# Side-chain replacements in a minibinder against a SufBD core domain

The target was the SUF system FeS cluster assembly SufBD core domain-containing protein from Lentilactobacillus diolivorans.

Target sequence: MLVPDNVRLHHKLNLTIDADSSHPEALTVVTVMGSNSRLSLNQDIEVSGMANCVSVIVDGTVGTSSQLNATTIVRSHQQVDMTIVANQELSAKASNNWSVMAATKGALLGDVKVNLNQTGSRAELSTLGISEDQEVGLPTEVNHLAPHTVSKVNV

Starting binder sequence: DSSLWIYLEKDKNDDDDDVKYIYIRYDDDDGDSVSIYINLSSSSIYSDDDVDVDVDGGVYTLRKKFSDGSLLSVILDKNGDVDIRLIR

Folding the sequences together gives this model.
Amino acid sequence: MLVPDNVRLHHKLNLTIDADSSHPEALTVVTVMGSNSRLSLNQDIEVSGMANCVSVIVDGTVGTSSQLNATTIVRSHQQVDMTIVANQELSAKASNNWSVMAATKGALLGDVKVNLNQTGSRAELSTLGISEDQEVGLPTEVNHLAPHTVSKVNV
Amino acid sequence: DSSLWIYLEKDKNDDDDDVKYIYIRYDDDDGDSVSIYINLSSSSIYSDDDVDVDVDGGVYTLRKKFSDGSLLSVILDKNGDVDIRLIR
Repeated sequence: MLVPDNVRLHHKLNLTIDADSSHPEALTVVTVMGSNSRLSLNQDIEVSGMANCVSVIVDGTVGTSSQLNATTIVRSHQQVDMTIVANQELSAKASNNWSVMAATKGALLGDVKVNLNQTGSRAELSTLGISEDQEVGLPTEVNHLAPHTVSKVNV
Repeated sequence: DSSLWIYLEKDKNDDDDDVKYIYIRYDDDDGDSVSIYINLSSSSIYSDDDVDVDVDGGVYTLRKKFSDGSLLSVILDKNGDVDIRLIR
């Protein structure tokens, strides 16, 4: 997904992906935001099928003075071992409110990161990982890499 | 491999920074494809393919089934919210 400089979407954009796979699968979802832009985005990824495992990568960049409000849901109703790597990179004065939910009946392993790379960037990150009967490892971190950066993390 | 691309655009001749157009490109695993253009100002959906666009109660719905068995659904509601659904 590409958002140019100096654009605002006042409405919600909902993206739903239902993947039915009989093989090990890898999904990559990328959002690139330019500067001085605003977006509200909902992402819902459902994985099913006979695959023993799935890998999901969720990447984003939020340009200078841009705002990204996002909800990312990655789920399976089946015994699928799920690996999730989710990362957001924020430039100067950028803001990101990001909720990440992952659920499967199999093992859930992953990493959720936000990097506050430049002055005045800020993030609110909320994560929830659920497995019916298996191990859950969804480490959540925000890296403060510049002065005047602010974060809130809800796990 | 398949790919779904979403591009947001403003009117080039407008001083307004509001998004006016959403461009959607999907390519399936077999090289079948669609390009969809949403005009948020006029609440309309256009396609480069011969695809049916249903209009009911100010809600626009486009659905296309692809050669690889995937289904793309694009809905523009009366509030201007856009729902993109890909079933593979």

All structures and binding effects described here were computed rather than measured, and may be mistaken.

## 1. Ile6 to Thr and Asn79 to Asp

Ile6, in the binder's first strand, lay against target Met1 and shared a backbone hydrogen bond with target Leu2. Asn79, in a binder loop, bonded through its backbone to target His11. The variant was predicted to bind about as tightly as the parent sequence, which was retained. All these contacts survived, probably because threonine keeps isoleucine's branched, strand-friendly shape and the His11 bond needs no particular side chain.

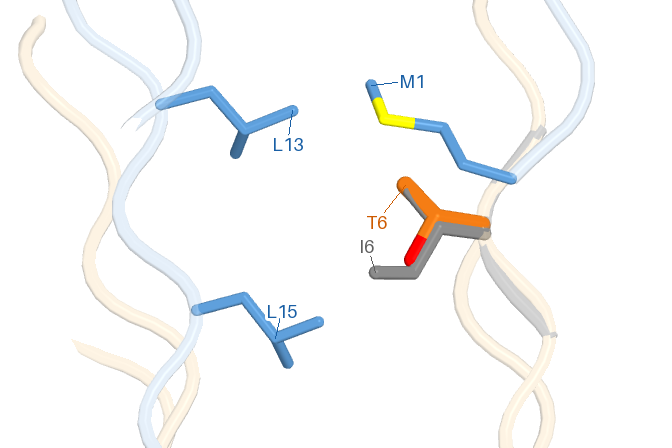
Ile6 to Thr beside target Met1, Leu13 and Leu15, with the old side chain gray, the new one orange and target residues blue. Here and below, any dashes link polar atoms that lie close in one sampled model; the text counts only contacts that most of the models share.

## 2. Tyr7 to Ile

Binder Tyr7, also in the first strand, rested on target Leu2. Given isoleucine here, the binder was expected to bind no differently, and the replacement was set aside. Ile7 still met Leu2, while binder Leu8 gained contact with target Leu9. An aliphatic group seemed to cover this leucine as well as a ring did.

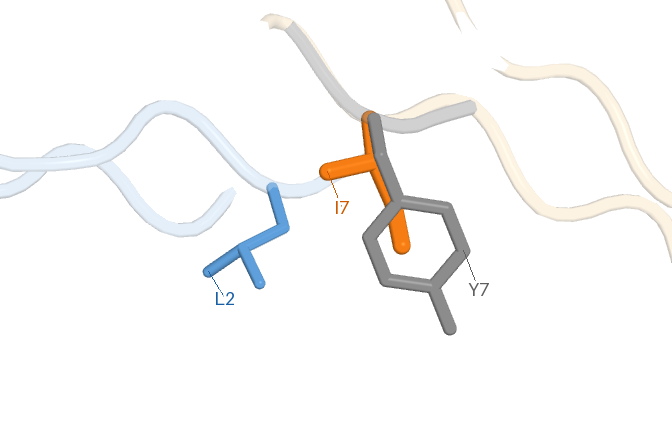
Tyr7 to Ile beside target Leu2.

## 3. Asn79 to Asp

This time the binder loop residue whose backbone bonded to target His11 was replaced alone. Predicted binding was on par with the parent sequence, which stayed in place. Asp79 kept the bond, and its negative charge made no evident difference.

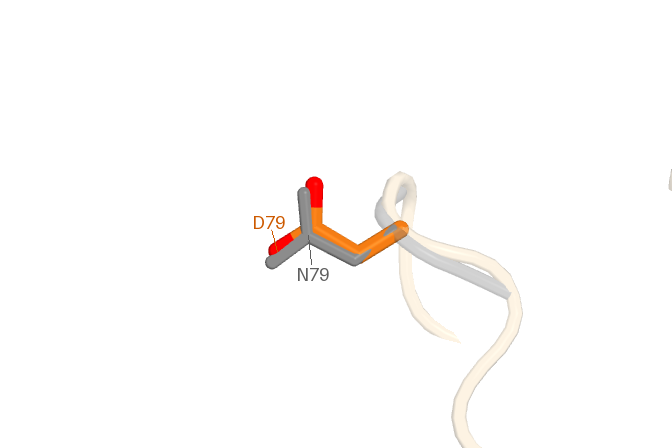
Asn79 to Asp, with no target residue near enough to be drawn.

## 4. Leu86 to Val

Leu86, in the binder's eighth strand, formed backbone hydrogen bonds with target Thr16 and Asp18. Compared with the parent sequence, valine produced equivalent modelled binding and was not adopted. The same bonds formed, suggesting that this position served mainly to pair the strands, a role that suits valine.

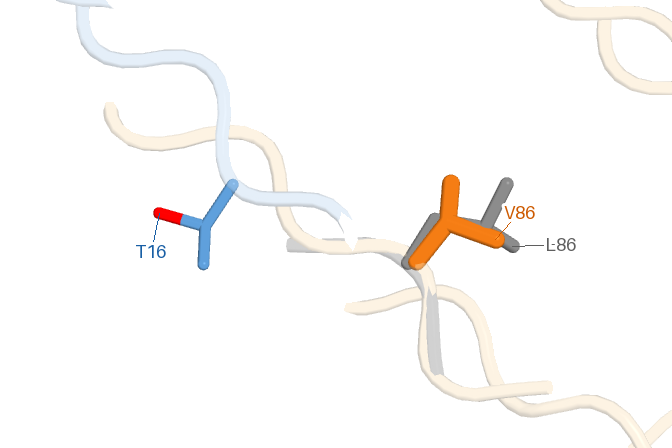
Leu86 to Val beside target Thr16.

## 5. Asn79 to Glu and Asp83 to Gln

Binder Asn79 supplied the backbone bond to target His11, while Asp83, in the eighth strand, touched and hydrogen-bonded to target Asn14. With both replacements made, predicted affinity was preserved, and the parent sequence stood. Glu79 kept its backbone bond. The longer Gln83 lay against Asn14 without bonding to it, so that hydrogen bond appeared dispensable.

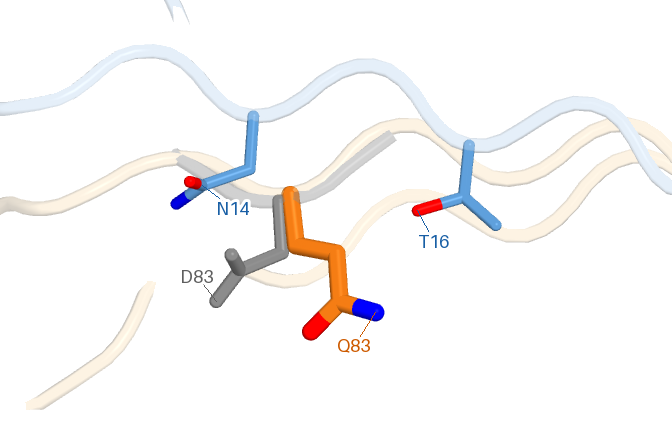
Asp83 to Gln beside target Asn14 and Thr16.

## 6. Leu40 to Pro and Val82 to Pro

Binder Leu40, in a loop, only grazed target Leu9. Val82, in the eighth strand, contacted target Leu13 and paired its backbone with target Lys12 and Asn14. The variant was predicted to bind about as tightly as the parent sequence and was not kept.

Pro82, which has no amide hydrogen to donate, lost the Lys12 bond but held on to Leu13 and Asn14. Both prolines reached target His11, as did the backbone of binder Gly80, and binder Leu8 and Ile22 met target Leu9. Binder Val19 lost contact with target Val7, and binder Ile87 with target Asp18. Gains and losses may have cancelled.

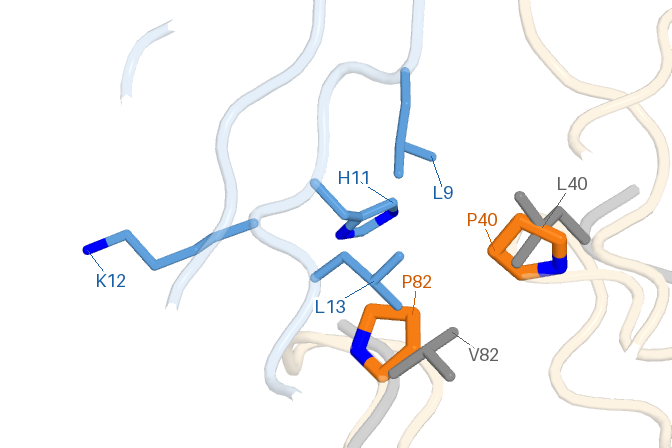
Val82 to Pro and Leu40 to Pro, with target Leu9, His11, Lys12 and Leu13.

## 7. Asp83 to Gly

Binder Asp83 leaned on target Asn14 and hydrogen-bonded to it. With glycine in its place, the binder was expected to bind no differently, and the parent sequence was retained. Gly83 scarcely reached Asn14, implying that the aspartate had offered little net benefit.

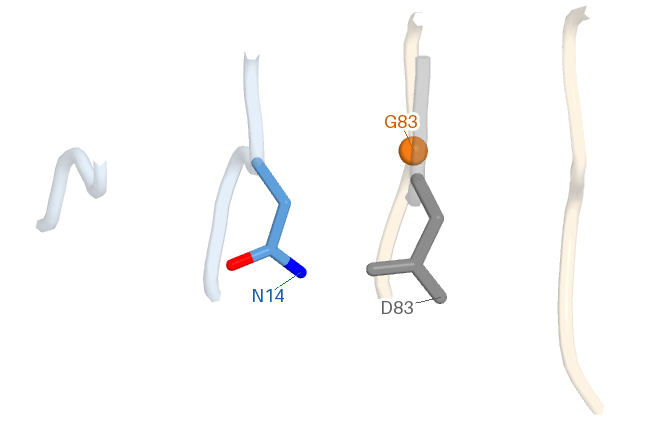
Asp83 to Gly beside target Asn14.

## 8. Lys10 to Val and Asp83 to Glu

Lys10, in a binder loop, lay against target Val7 and hydrogen-bonded to the backbone of target Asn6. Binder Asp83 was again the partner of target Asn14. The variant showed weaker predicted binding than the parent sequence and was discarded.

Val10 and Glu83 still touched Val7 and Asn14, respectively, but both hydrogen bonds were gone. A new salt bridge between binder Asp18 and target Arg8 did not make up the difference. Since position 83 had tolerated glutamine and glycine, losing the long, charged lysine was the likelier cause, although neither replacement was tested alone.

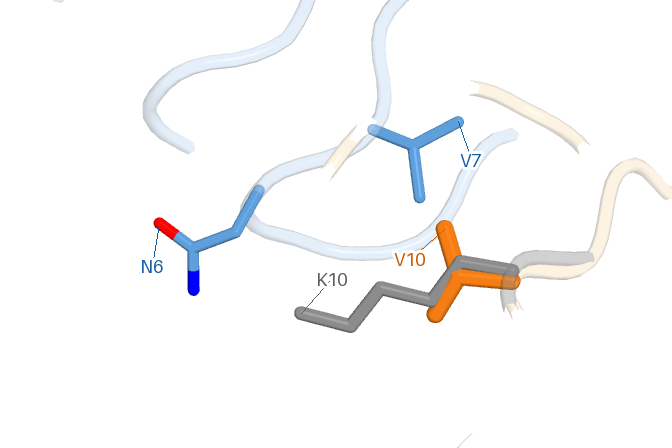
Lys10 to Val beside target Asn6 and Val7.

## 9. Asp17 to Asn and Arg85 to Leu

Asp17, in a binder loop, touched target Asn6 and shared a backbone bond with target Arg8. Arg85, in the binder's eighth strand, rested on target Thr16 and formed a salt bridge with target Asp18. The pair produced computed binding equivalent to that of the parent sequence, which was kept.

Asn17 preserved the aspartate's contacts. Leu85 still covered Thr16 but could not form the salt bridge, and binder Ile87 also lost touch with target Asp18. Either the bridge was worth little or Asn17 offset its loss.

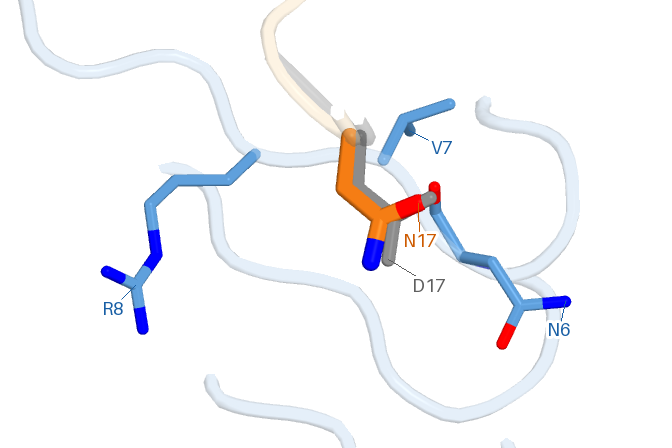
Asp17 to Asn beside target Asn6, Val7 and Arg8.

## 10. Ile84 to Asn

Ile84, midway along the binder's eighth strand, packed against target Leu15 and formed backbone bonds with target Asn14 and Thr16. When asparagine was introduced, predicted affinity fell steeply, and the variant was rejected. No reliable bound arrangement emerged, so new contacts could not be assigned. Asparagine is polar and favors strands much less than isoleucine, and it plausibly undermined both the hydrophobic contact and the pairing around it.

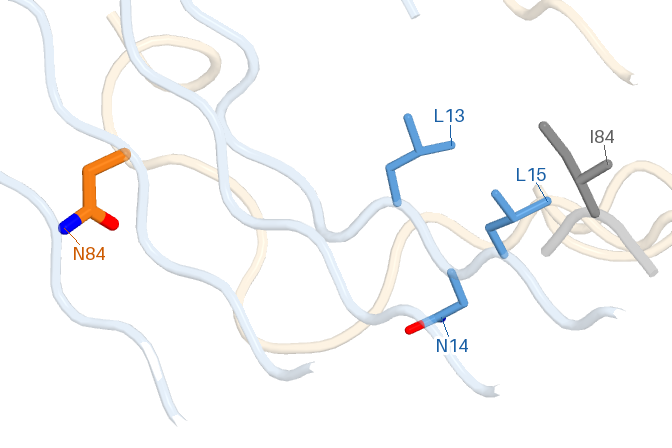
Ile84 to Asn, with the variant laid onto the earlier design's pose, beside target Leu13, Asn14 and Leu15.

## 11. Leu8 to Gln

Leu8, in the binder's first strand, nestled against target Met1 and Val3 and shared a backbone bond with target Leu2. The variant was predicted to bind about as tightly as the parent sequence and was not carried forward.

The pose, however, shifted. Gln8 now paired with the backbone of target Val32 and Gly34 and touched target Met33 and Leu39. Binder Ser2 and Leu4 bonded to target Thr28, and Leu4 met target Leu15, while binder Ile6 and Tyr7 left target Met1 and Leu2. The even outcome thus seemed to reflect an alternative fit, and did not show that glutamine suited the original site.

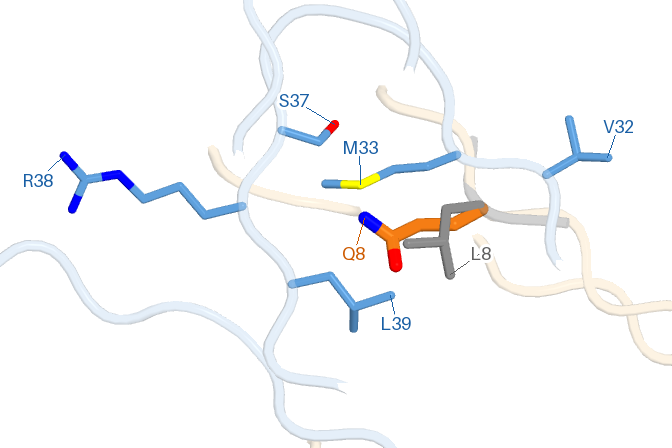
Leu8 to Gln, with the old binder laid onto the new pose, beside target Val32, Met33, Ser37, Arg38 and Leu39.

## 12. Leu8 to Ala and Arg85 to Phe

Binder Leu8 covered target Met1 and Val3, while binder Arg85 touched target Thr16 and paired its charge with target Asp18. Given both replacements, the binder was expected to bind worse, so the parent sequence remained.

Ala8 kept only the backbone bond to target Leu2, and Phe85 only the Thr16 contact. Binder Lys10 also lost its bond to target Asn6. The salt bridge had been lost without a net penalty in variant 9, which pointed toward the missing hydrophobic bulk at position 8, though a cost from phenylalanine could not be excluded.

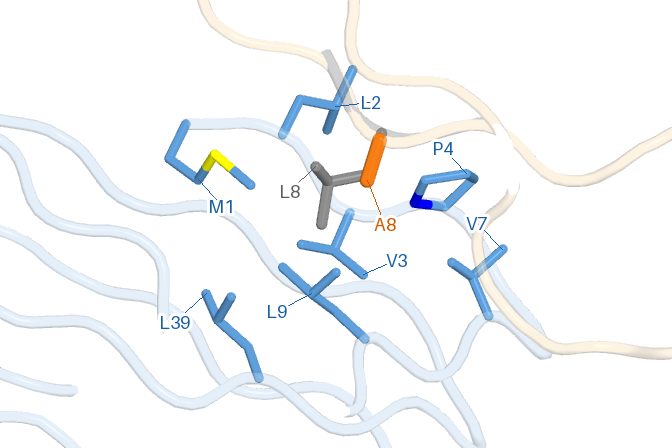
Leu8 to Ala among target Met1, Leu2, Val3, Pro4, Val7, Leu9 and Leu39.

## 13. Ile87 to Val

Ile87, near the end of the binder's eighth strand, lay against target Asp18. The valine variant showed predicted binding on par with the parent sequence and was set aside. Val87 made the same contact, so isoleucine's extra carbon appeared unnecessary.

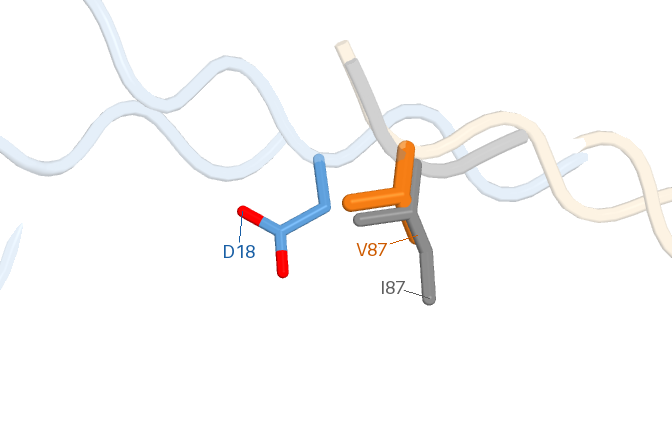
Ile87 to Val beside target Asp18.

## 14. Asn79 to Tyr

Binder Asn79 engaged target His11 through its backbone alone. Tyrosine produced equivalent modelled binding, leaving the parent sequence unchanged. The His11 bond persisted, although binder Asp81 no longer packed against target Lys12. Like the acidic side chains before it, the ring apparently found nothing on the target to engage.

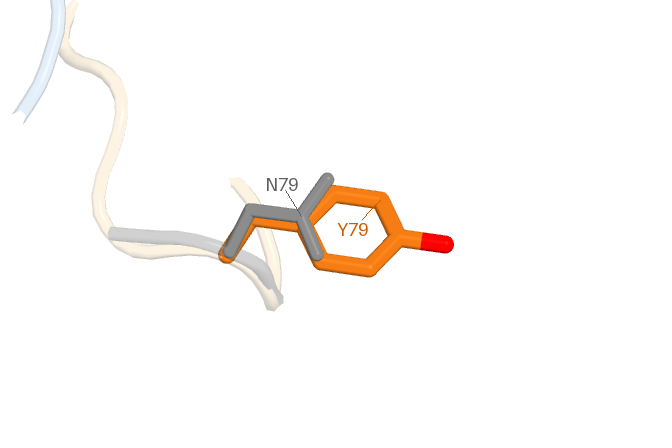
Asn79 to Tyr, with no target residue within drawing range.

## 15. Val19 to Ala

Val19, in a binder loop, touched target Val7, Arg8 and Leu9 and shared a backbone bond with Arg8. With alanine here, predicted affinity climbed, and the variant became the parent sequence.

Ala19 kept the backbone bond and the Leu9 contact but no longer packed against Val7 or Arg8. Binder Leu8 now reached target Leu9, a contact also seen in variants that brought no gain and therefore an incomplete explanation. The smaller side chain may have relieved crowding against the target's strand.

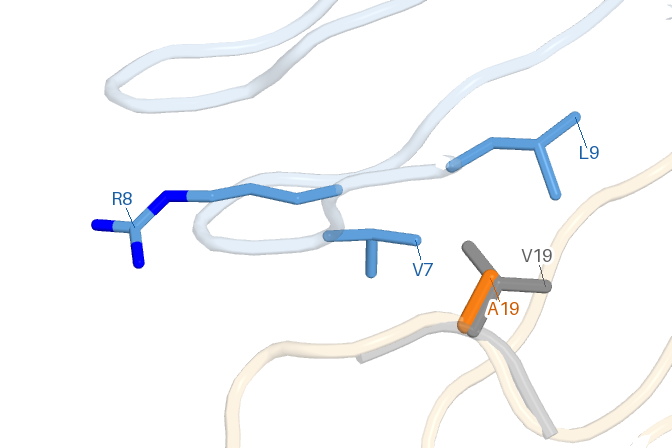
Val19 to Ala beside target Val7, Arg8 and Leu9.

## 16. Asp17 to Asn and Asp83 to Asn

Binder Asp17 touched target Asn6 and bonded to the backbone of target Arg8, while binder Asp83 engaged target Asn14. The variant was predicted to bind more tightly than the Ala19 parent sequence and succeeded it.

Asn17 made the same contacts as before. Asn83 kept the hydrogen bond to Asn14 but not the packing, and binder Val82 lost contact with target Leu13. These changes did not explain the gain. Neutral amides may have been cheaper to withdraw from water than carboxylates, while preserving their shape. Neither replacement could be credited alone, since earlier variants that removed one of these charges had only matched their parent sequence.

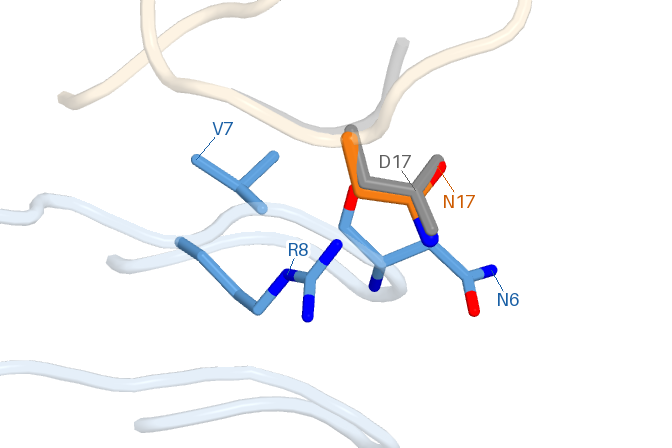
Asp17 to Asn next to target Asn6, Val7 and Arg8.

## 17. Tyr7 to Phe

Binder Tyr7 still rested on target Leu2. Given phenylalanine, the binder was expected to bind no differently, and the parent sequence was retained. Phe7 touched target Pro4 as well as Leu2. As with isoleucine, a nonpolar surface seemed sufficient and the hydroxyl unneeded.

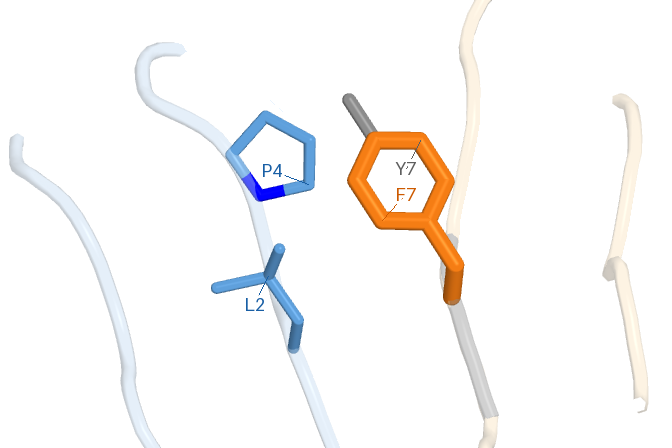
Tyr7 to Phe beside target Leu2 and Pro4.

## 18. Lys12 to Asp

The binder's own Lys12 sat in a loop and made no lasting contact with the target. The aspartate variant showed predicted binding on par with the parent sequence and was not adopted. Asp12 likewise found no steady partner, which probably explained why reversing the charge mattered so little.

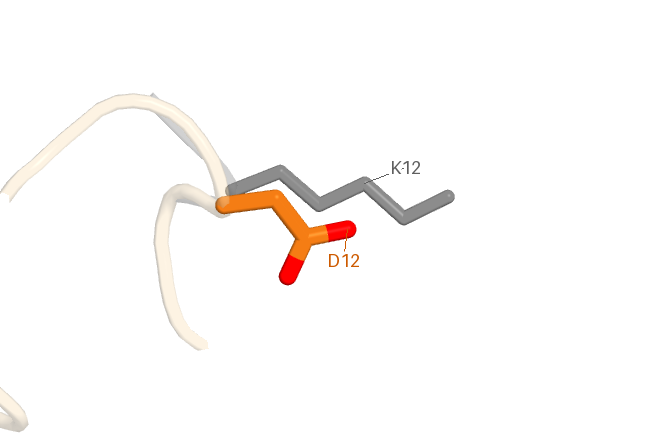
Binder Lys12 to Asp, with no target residue close enough to be drawn.

## What the predictions favored

The best design was variant 16, carrying Asp17 to Asn, Val19 to Ala and Asp83 to Asn. Its interface was modelled with confidence, and it was predicted to bind far better than the starting binder.

Final binder sequence: DSSLWIYLEKDKNDDDNDAKYIYIRYDDDDGDSVSIYINLSSSSIYSDDDVDVDVDGGVYTLRKKFSDGSLLSVILDKNGDVNIRLIR

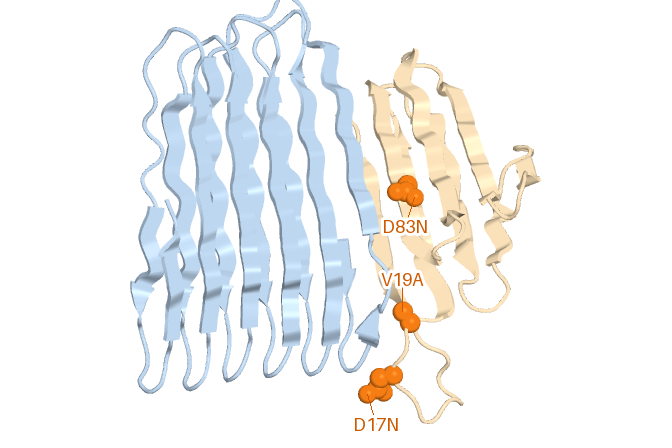
The final complex, with the target pale blue, the binder pale orange and side chains that differ from the start as orange spheres.

The predictions favored a binder that paired its backbone with the target's strands. Binder residues 6 and 8 bonded to target Leu2, residues 17 and 19 to target Arg8, and residues 82, 84, 86 and 88 to the stretch from target Lys12 to Asp20.

Among the binder's side chains, the clearest preference was for hydrophobic, strand-forming Ile84 against target Leu15. Less directly, the results supported a bulky nonpolar residue at position 8, which in the final design touched target Met1, Val3, Val7 and Leu9. Small alanine was preferred to valine at position 19, and asparagines at 17 and 83 were favored as a pair. Lys10 seemed worth keeping against target Val7, although its bond to target Asn6 was absent from the final model. Binder positions 7, 12, 79, 86 and 87 tolerated every replacement tried.

The changes to avoid were a polar residue such as asparagine at position 84, and the pairings of Val10 with Glu83 and Ala8 with Phe85. Glutamine at position 8 also called for caution, because it preserved predicted affinity only in a different pose.